Q: The target is a NifU family protein from a Nitrososphaeria archaeon: MNPISLRTGMRLEEAVEKAIEEYNKYRGAVAEAKLLSINGDEVLLEISGTLCHTCGFVDYLEDFVYEMERVTSDYVASLKNYEQVGDNKFTVKYEVKKVKF

The starting binder is a nanobody: QVQLQESGGGLVQAGGSLRLSCAASGRGTDRYHFGWYRQAPGKEREFVATILVLGRAIYADSVKGRFTISRDNAKNTVYLQMNSLKPEDTAVYYCAAVRPGQYEDVYDESDFSYWGQGTQVTVSS

How does it sit on the target?

A: Every structure and binding effect here is computed, not measured. Numbering is sequential along each chain, with no antibody scheme.

The binder's Arg31, in CDR1, and Arg99, in CDR3, form salt bridges with an acidic helical patch of the target: Asp59, Glu62 and Asp63. The CDR2 backbone hydrogen-bonds to target Glu69. CDR3 also rests against target Val65 and Tyr66 and reaches the strand around Val76, while the binder's Phe47, Ile58 and Tyr107 meet the target's terminal Phe101.

Q: The first step puts valine in place of the binder's Leu52 and glycine in place of its Arg99. Will the target be bound less tightly?

A: Yes, less tightly, by prediction, so the start remains the working design. Leu52 lies against target Glu69, and Arg99 pairs with target Asp59 and Glu62. Losing that positive charge is a plausible cause, but the variant cannot be placed reliably and either edit could contribute.

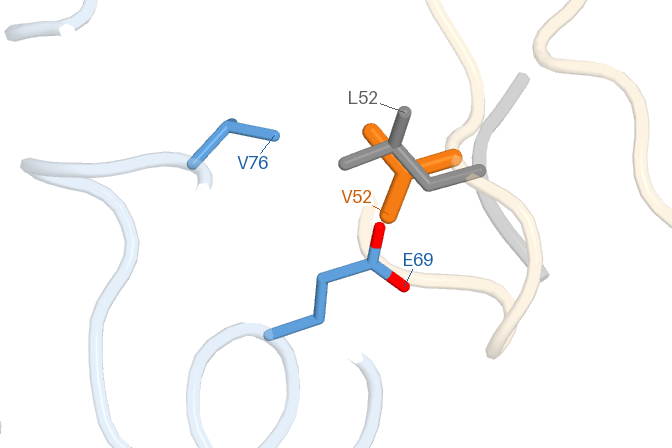
Valine in place of Leu52, beside target Glu69 and Val76, with the old side chain gray, the new one orange and target residues blue. Only one of the repeated predictions is pictured each time, with dashes for its possible hydrogen bonds; the text goes by what most predictions agree on, which may be fewer bonds.

Q: Characterise the binding outcome of arginine in place of the binder's Tyr59.

A: Predicted binding is about unchanged, and the working design stays. Either side chain at this CDR2 position only grazes target Phe101, so there is probably little to gain or lose.

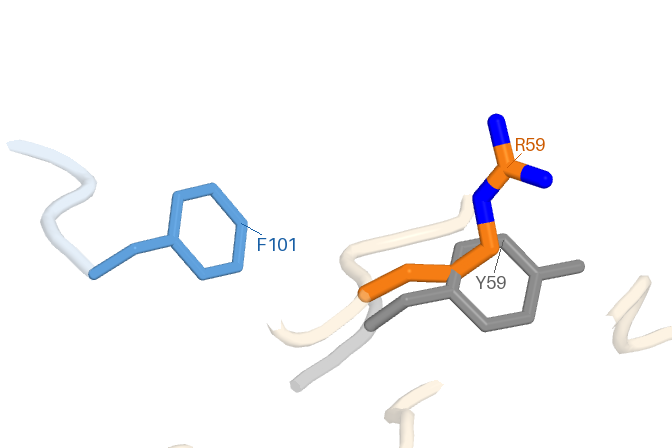
Arginine in place of Tyr59, near target Phe101.

Q: What follows from phenylalanine in place of the binder's Arg31?

A: Decline, in predicted binding. Arg31 forms salt bridges with target Glu62 and Asp63 and hydrogen-bonds to target Tyr66 and the Asp59 backbone. The variant has no dependable pose, but an uncharged ring presumably suits this acidic patch poorly.

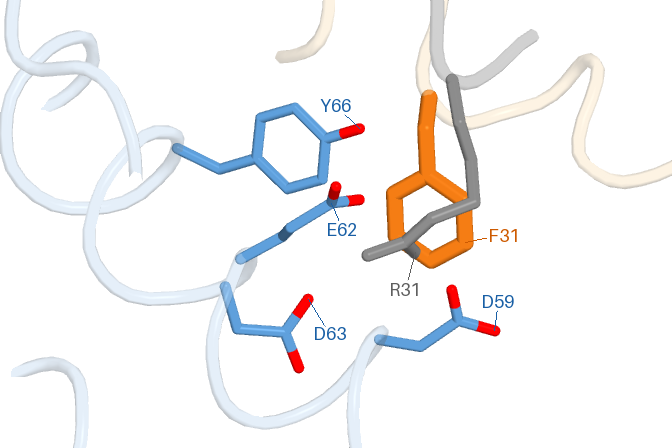
Phenylalanine in place of Arg31, with target Asp59, Glu62, Asp63 and Tyr66.

Q: Does the binder hold less tightly with serine in place of Arg99 and isoleucine in place of Val106?

A: Yes, it is predicted to. Serine cannot keep the arginine's salt bridges to target Asp59 and Glu62, and isoleucine enlarges a side chain that touches target Val76. The new arrangement is uncertain, and the two effects cannot be separated.

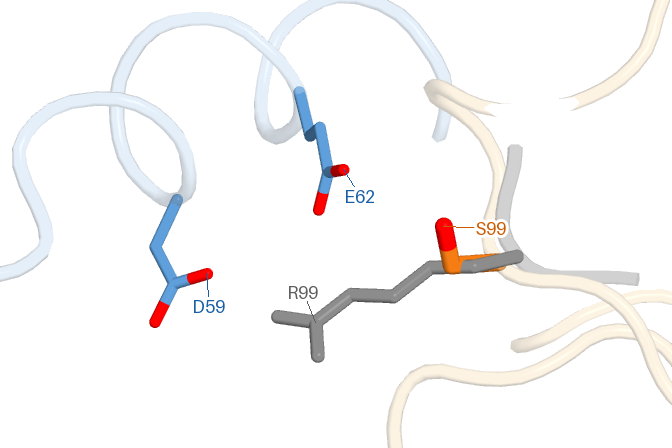
Serine in place of Arg99, with target Asp59 and Glu62.

Q: How does the binder fare with leucine in place of Arg56 and serine in place of Arg99?

A: Predicted binding is impaired, and no trustworthy pose emerges. Arg56 normally hydrogen-bonds to the backbone of target Glu69 and leans on target Ser73. Each variant lacking Arg99 has fared worse, which suggests its charge matters, though another edit always accompanies its loss.

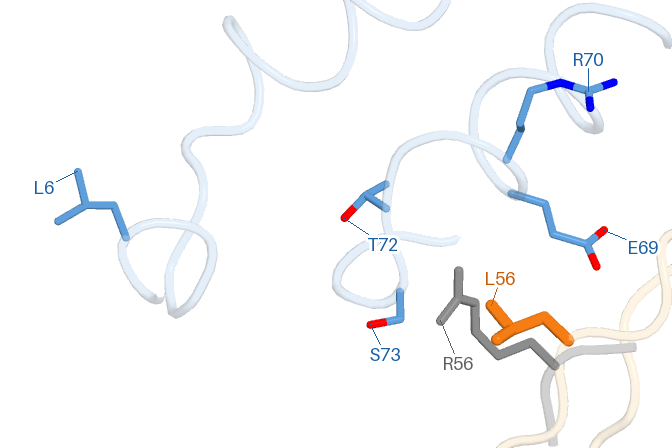
Leucine in place of Arg56, near target Glu69, Arg70, Thr72 and Ser73.

Q: Briefly, what comes of asparagine in place of the binder's Arg56 and leucine in place of its Val106?

A: A large predicted improvement, and both edits enter the working design. Asn56 gives up target Ser73 but keeps the hydrogen bond to the backbone of target Glu69, now also packing against that residue and bonding to it through its own backbone. Leu106 has less contact with target Val76 than valine does. A closer fit around Glu69 may help, but neither edit can take the credit alone.

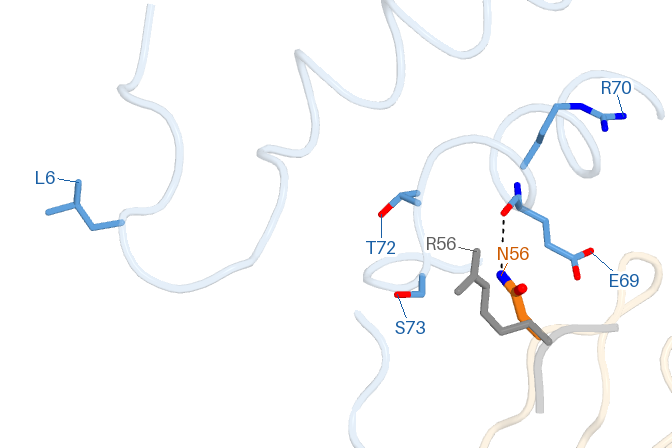
Asparagine in place of Arg56, near target Glu69, Arg70, Thr72 and Ser73.

Q: Will the target be bound less tightly with alanine in place of the binder's Gly55?

A: Yes, far less tightly, according to the prediction. The Gly55 backbone hydrogen-bonds to target Glu69. Glycine allows turns that other residues find strained, so even a methyl group may upset this loop, though there is no reliable model of the variant to confirm it.

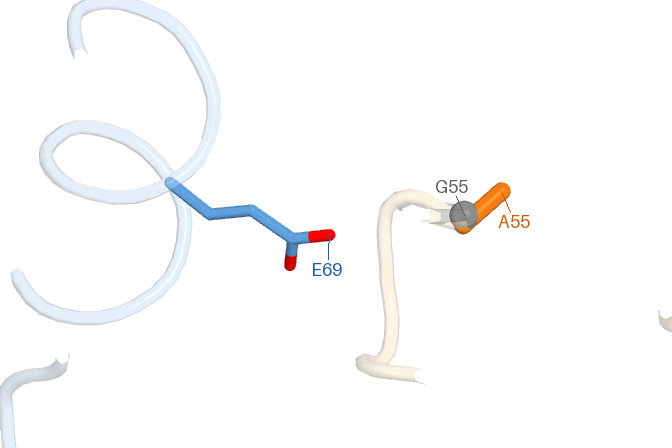
Alanine in place of Gly55, with the variant laid onto the earlier design's pose beside target Glu69.

Q: Characterise the outcome of leucine in place of the binder's Tyr103.

A: Improved binding is predicted, and the working design takes the edit. In CDR3, Tyr103 lies along target Val76, Ala77 and Ser78, with hydrogen bonds to target Ala77 and Lys80, whereas leucine only brushes Ala77 and Ser78.

Elsewhere, binder Leu52 gains contact with target Phe101, Leu54 with target Tyr66, and Asn56 gains a hydrogen bond to target Glu69, while binder Arg31 loses its salt bridge to target Glu62. The local contacts do not explain the gain, but CDR2 may settle better.

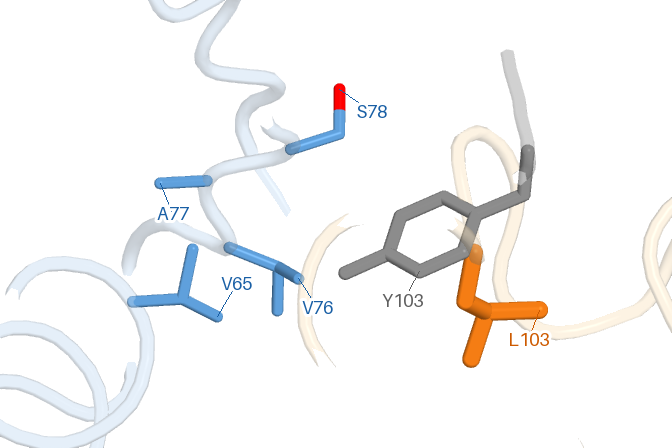
Leucine in place of Tyr103, with target Val65, Val76, Ala77 and Ser78.

Q: Sum up the consequence of tyrosine in place of the binder's Pro100.

A: A steep decline in predicted binding. Proline touches target Val65, while tyrosine also reaches target Glu62 and Tyr66 and hydrogen-bonds to Asp63. However, binder Arg31 loses contacts with target Asp59, and binder Asn56 loses a hydrogen bond to target Glu69. The rigid ring may make its contacts at their expense.

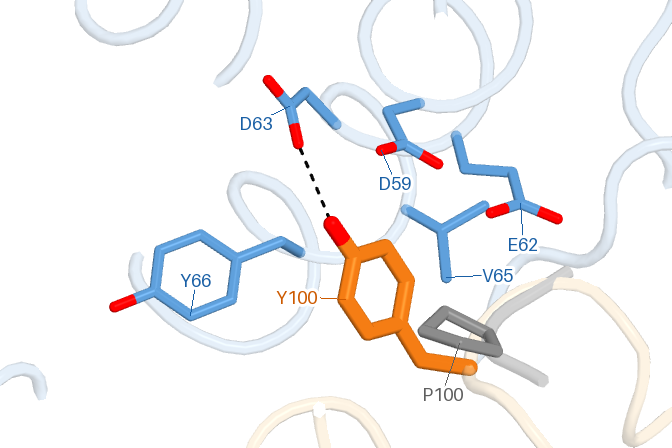
Tyrosine in place of Pro100, among target Asp59, Glu62, Asp63, Val65 and Tyr66.

Q: Is the hold looser with asparagine in place of the binder's Gly55?

A: Yes, it is computed to be much looser. The backbone hydrogen bond to target Glu69 gives way to a glancing contact, and binder Gly101 loses its backbone bond to target Leu79. With alanine also faring badly, the loop seems to need glycine's small size or flexibility.

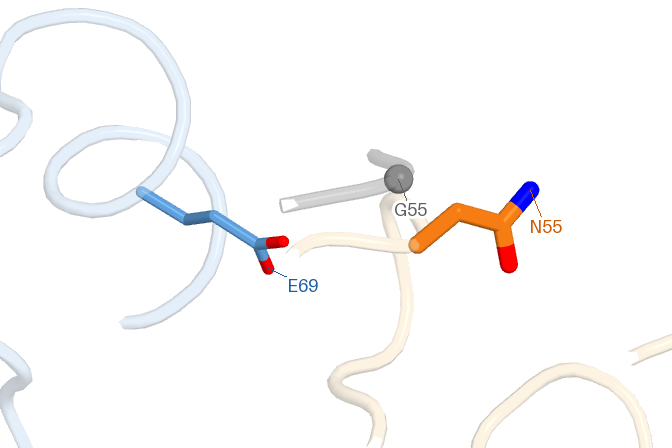
Asparagine in place of Gly55, beside target Glu69.

Q: What is the binding outcome of glycine in place of the binder's Glu104?

A: Impaired binding, as modelled. In the working design, this CDR3 glutamate forms a salt bridge with target Lys80, although it lies near the negative target Glu95. Glycine merely skims target Lys97, and the bond between binder Gly101 and target Leu79 disappears. The lost charge or a floppier loop could be responsible.

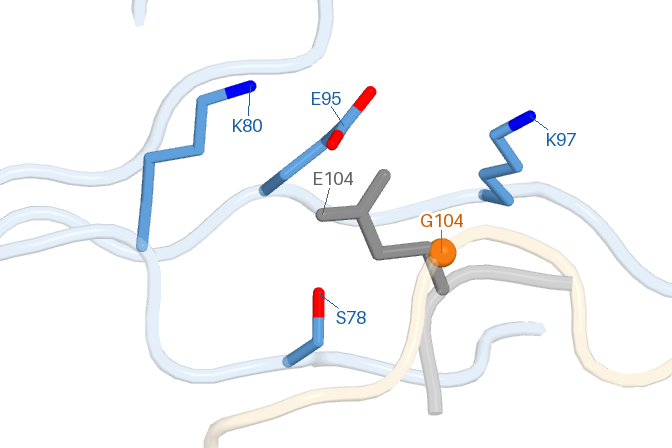
Glycine in place of Glu104, with target Ser78, Lys80, Glu95 and Lys97.

Q: And, alanine in place of that same Glu104?

A: Decline, by prediction. Alanine hardly reaches target Lys80. Since it is less flexible than glycine and still does worse than glutamate, the missing salt bridge is the likelier shared cause.

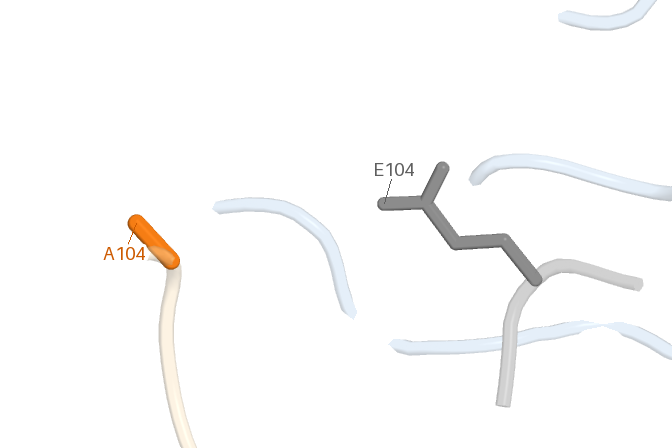
Alanine in place of Glu104, with the old binder laid onto the new pose and no target residue close enough to draw.

Q: Will the target be bound less tightly with aspartate in place of the binder's Gly101?

A: Yes, much weaker binding is expected. Gly101 bonds backbone to backbone with Leu79 in a target strand. Aspartate trades that bond for simple packing and brings a negative charge close to target Glu62, which probably repels it.

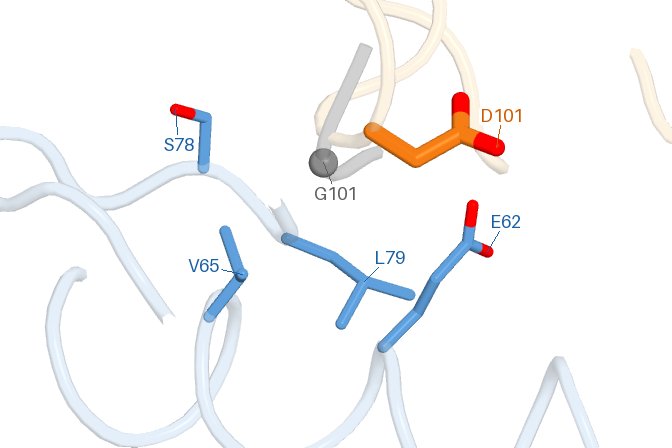
Aspartate in place of Gly101, with target Glu62, Val65, Ser78 and Leu79.

Q: Characterise the outcome of alanine in place of the binder's Gly101.

A: Predicted binding is impaired. Alanine touches target Glu62 and Leu79, and its backbone bonds to Glu62, but the pose shifts and the backbone pairing with Leu79 is gone. Even a small neutral side chain appears to disturb the approach to the strand.

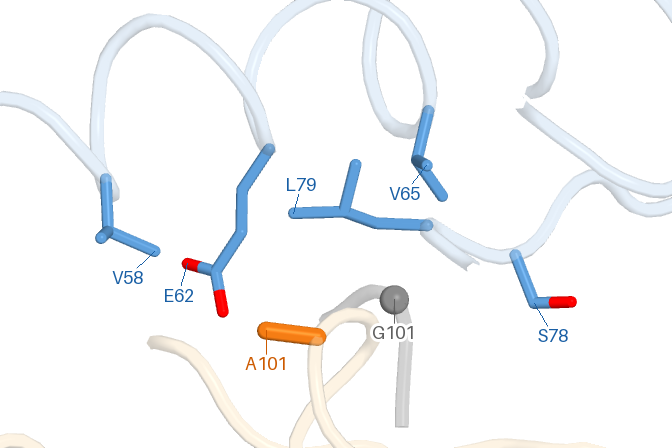
Alanine in place of Gly101, near target Val58, Glu62 and Leu79.

Q: A verdict on histidine in place of the binder's Gly101?

A: Decline is the prediction. Histidine fits against target Val58, Glu62 and Leu79 and hydrogen-bonds to Glu62, again in a shifted pose. Every replacement here loses the backbone bond to Leu79, and the added contacts apparently do not make up for it.

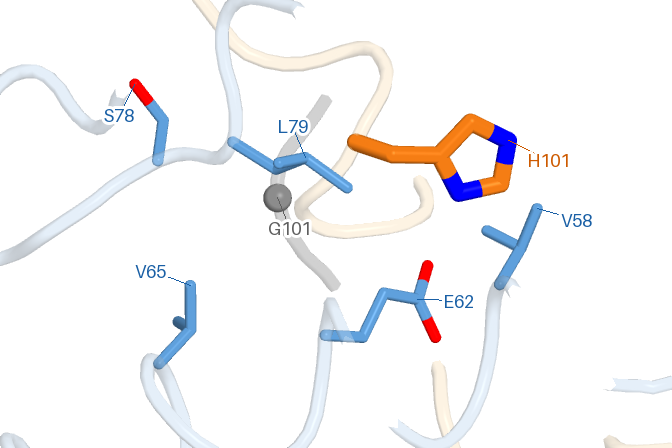
Histidine in place of Gly101, near target Val58, Glu62 and Leu79.

Q: Does the binder hold less tightly with serine in place of Asn56 and glycine in place of Asp105?

A: Yes, far less tightly in the prediction. Serine still hydrogen-bonds to target Glu69 but lacks asparagine's contact with target Phe101. Glycine drops the salt bridge to target Lys97 and scarcely meets target Ser78. The pose moves, and binder Gly101 loses its bond to target Leu79. This step alone cannot divide the cost between the edits.

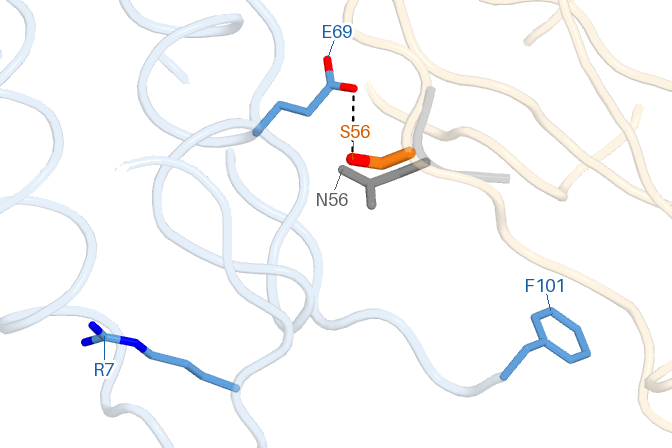
Serine in place of Asn56 in the paired variant, with target Arg7, Glu69 and Phe101.

Q: How does the binder fare with only serine in place of Asn56?

A: Predicted binding is greatly impaired, so serine is enough for a large loss and the importance of binder Asp105 stays open. Serine may be too short to engage both Glu69 and Phe101 on the target as asparagine does, but this variant's placement is too uncertain to tell.

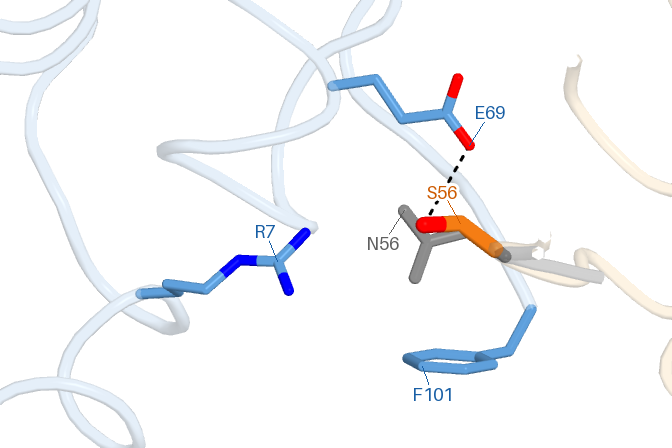
Serine in place of Asn56 alone, with target Arg7, Glu69 and Phe101.

Q: Sum up the consequence of methionine in place of the binder's Pro100.

A: A large improvement in predicted binding, and this becomes the working design. Where proline touches target Val65, methionine also covers Glu62 and Tyr66. Binder Arg31 regains its salt bridge to target Glu62, and binder Tyr107 bonds to the backbone of target Lys100. Binder Leu52 and Asn56 lose contact with target Phe101, and binder Asp105 loses its salt bridge. Tyrosine reaches the same helical surface, so methionine's advantage may be a slim, flexible chain that fits without crowding its neighbours.

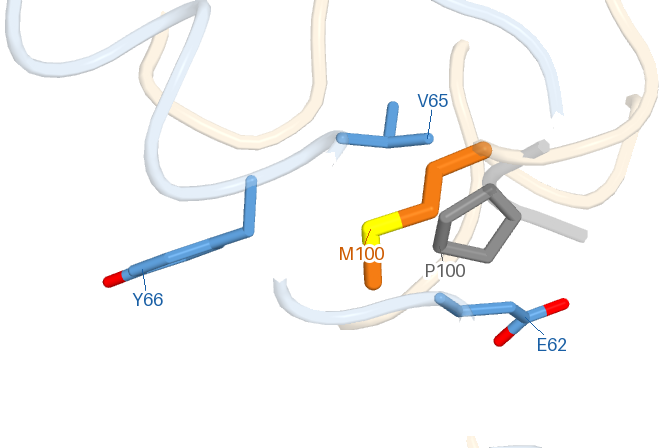
Methionine in place of Pro100, with target Glu62, Val65 and Tyr66.

Q: Which design ranks best overall?

A: The one with asparagine in place of Arg56, methionine in place of Pro100, leucine in place of Tyr103 and leucine in place of Val106. It is predicted to bind far better than the start, and its interface is modelled with confidence.

Its sequence is: QVQLQESGGGLVQAGGSLRLSCAASGRGTDRYHFGWYRQAPGKEREFVATILVLGNAIYADSVKGRFTISRDNAKNTVYLQMNSLKPEDTAVYYCAAVRMGQLEDLYDESDFSYWGQGTQVTVSS

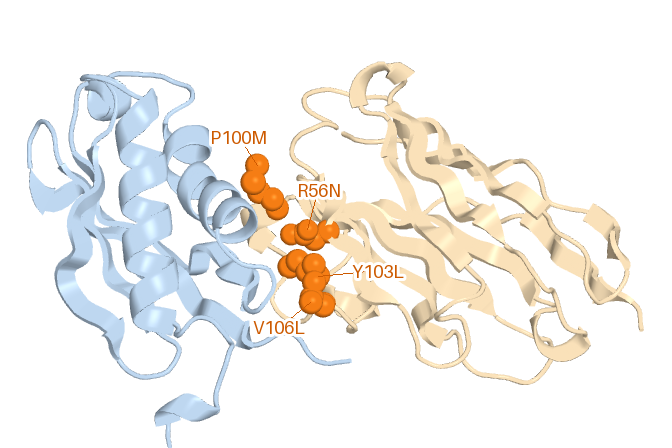
The whole final complex, with the target pale blue, the binder pale orange and side chains that differ from the start as orange spheres.

Q: What does this target want from a binder?

A: The predictions favor positive charge facing the target's Asp59, Glu62 and Asp63, supplied by binder Arg31 and, on less direct evidence, Arg99. Around target Glu69, they favor a CDR2 that offers backbone hydrogen bonds, with glycine at 55 and asparagine at 56.

In CDR3, they favor flexible, hydrophobic methionine at 100 against target Val65 and Tyr66, glycine at 101 to pair with the backbone of target Leu79, and glutamate at 104 opposite target Lys80. Leucine is preferred to tyrosine at 103. Leucine at 106 ends up against target Val76 and Val99, though its own contribution is never isolated.

They disfavor side chains at binder positions 55 and 101, including an acid next to target Glu62, as well as phenylalanine at 31, serine at 56, tyrosine at 100 and removal of the charge at 104. Extra contacts tend not to improve predicted binding when they displace the hydrogen bonds that seat the loops.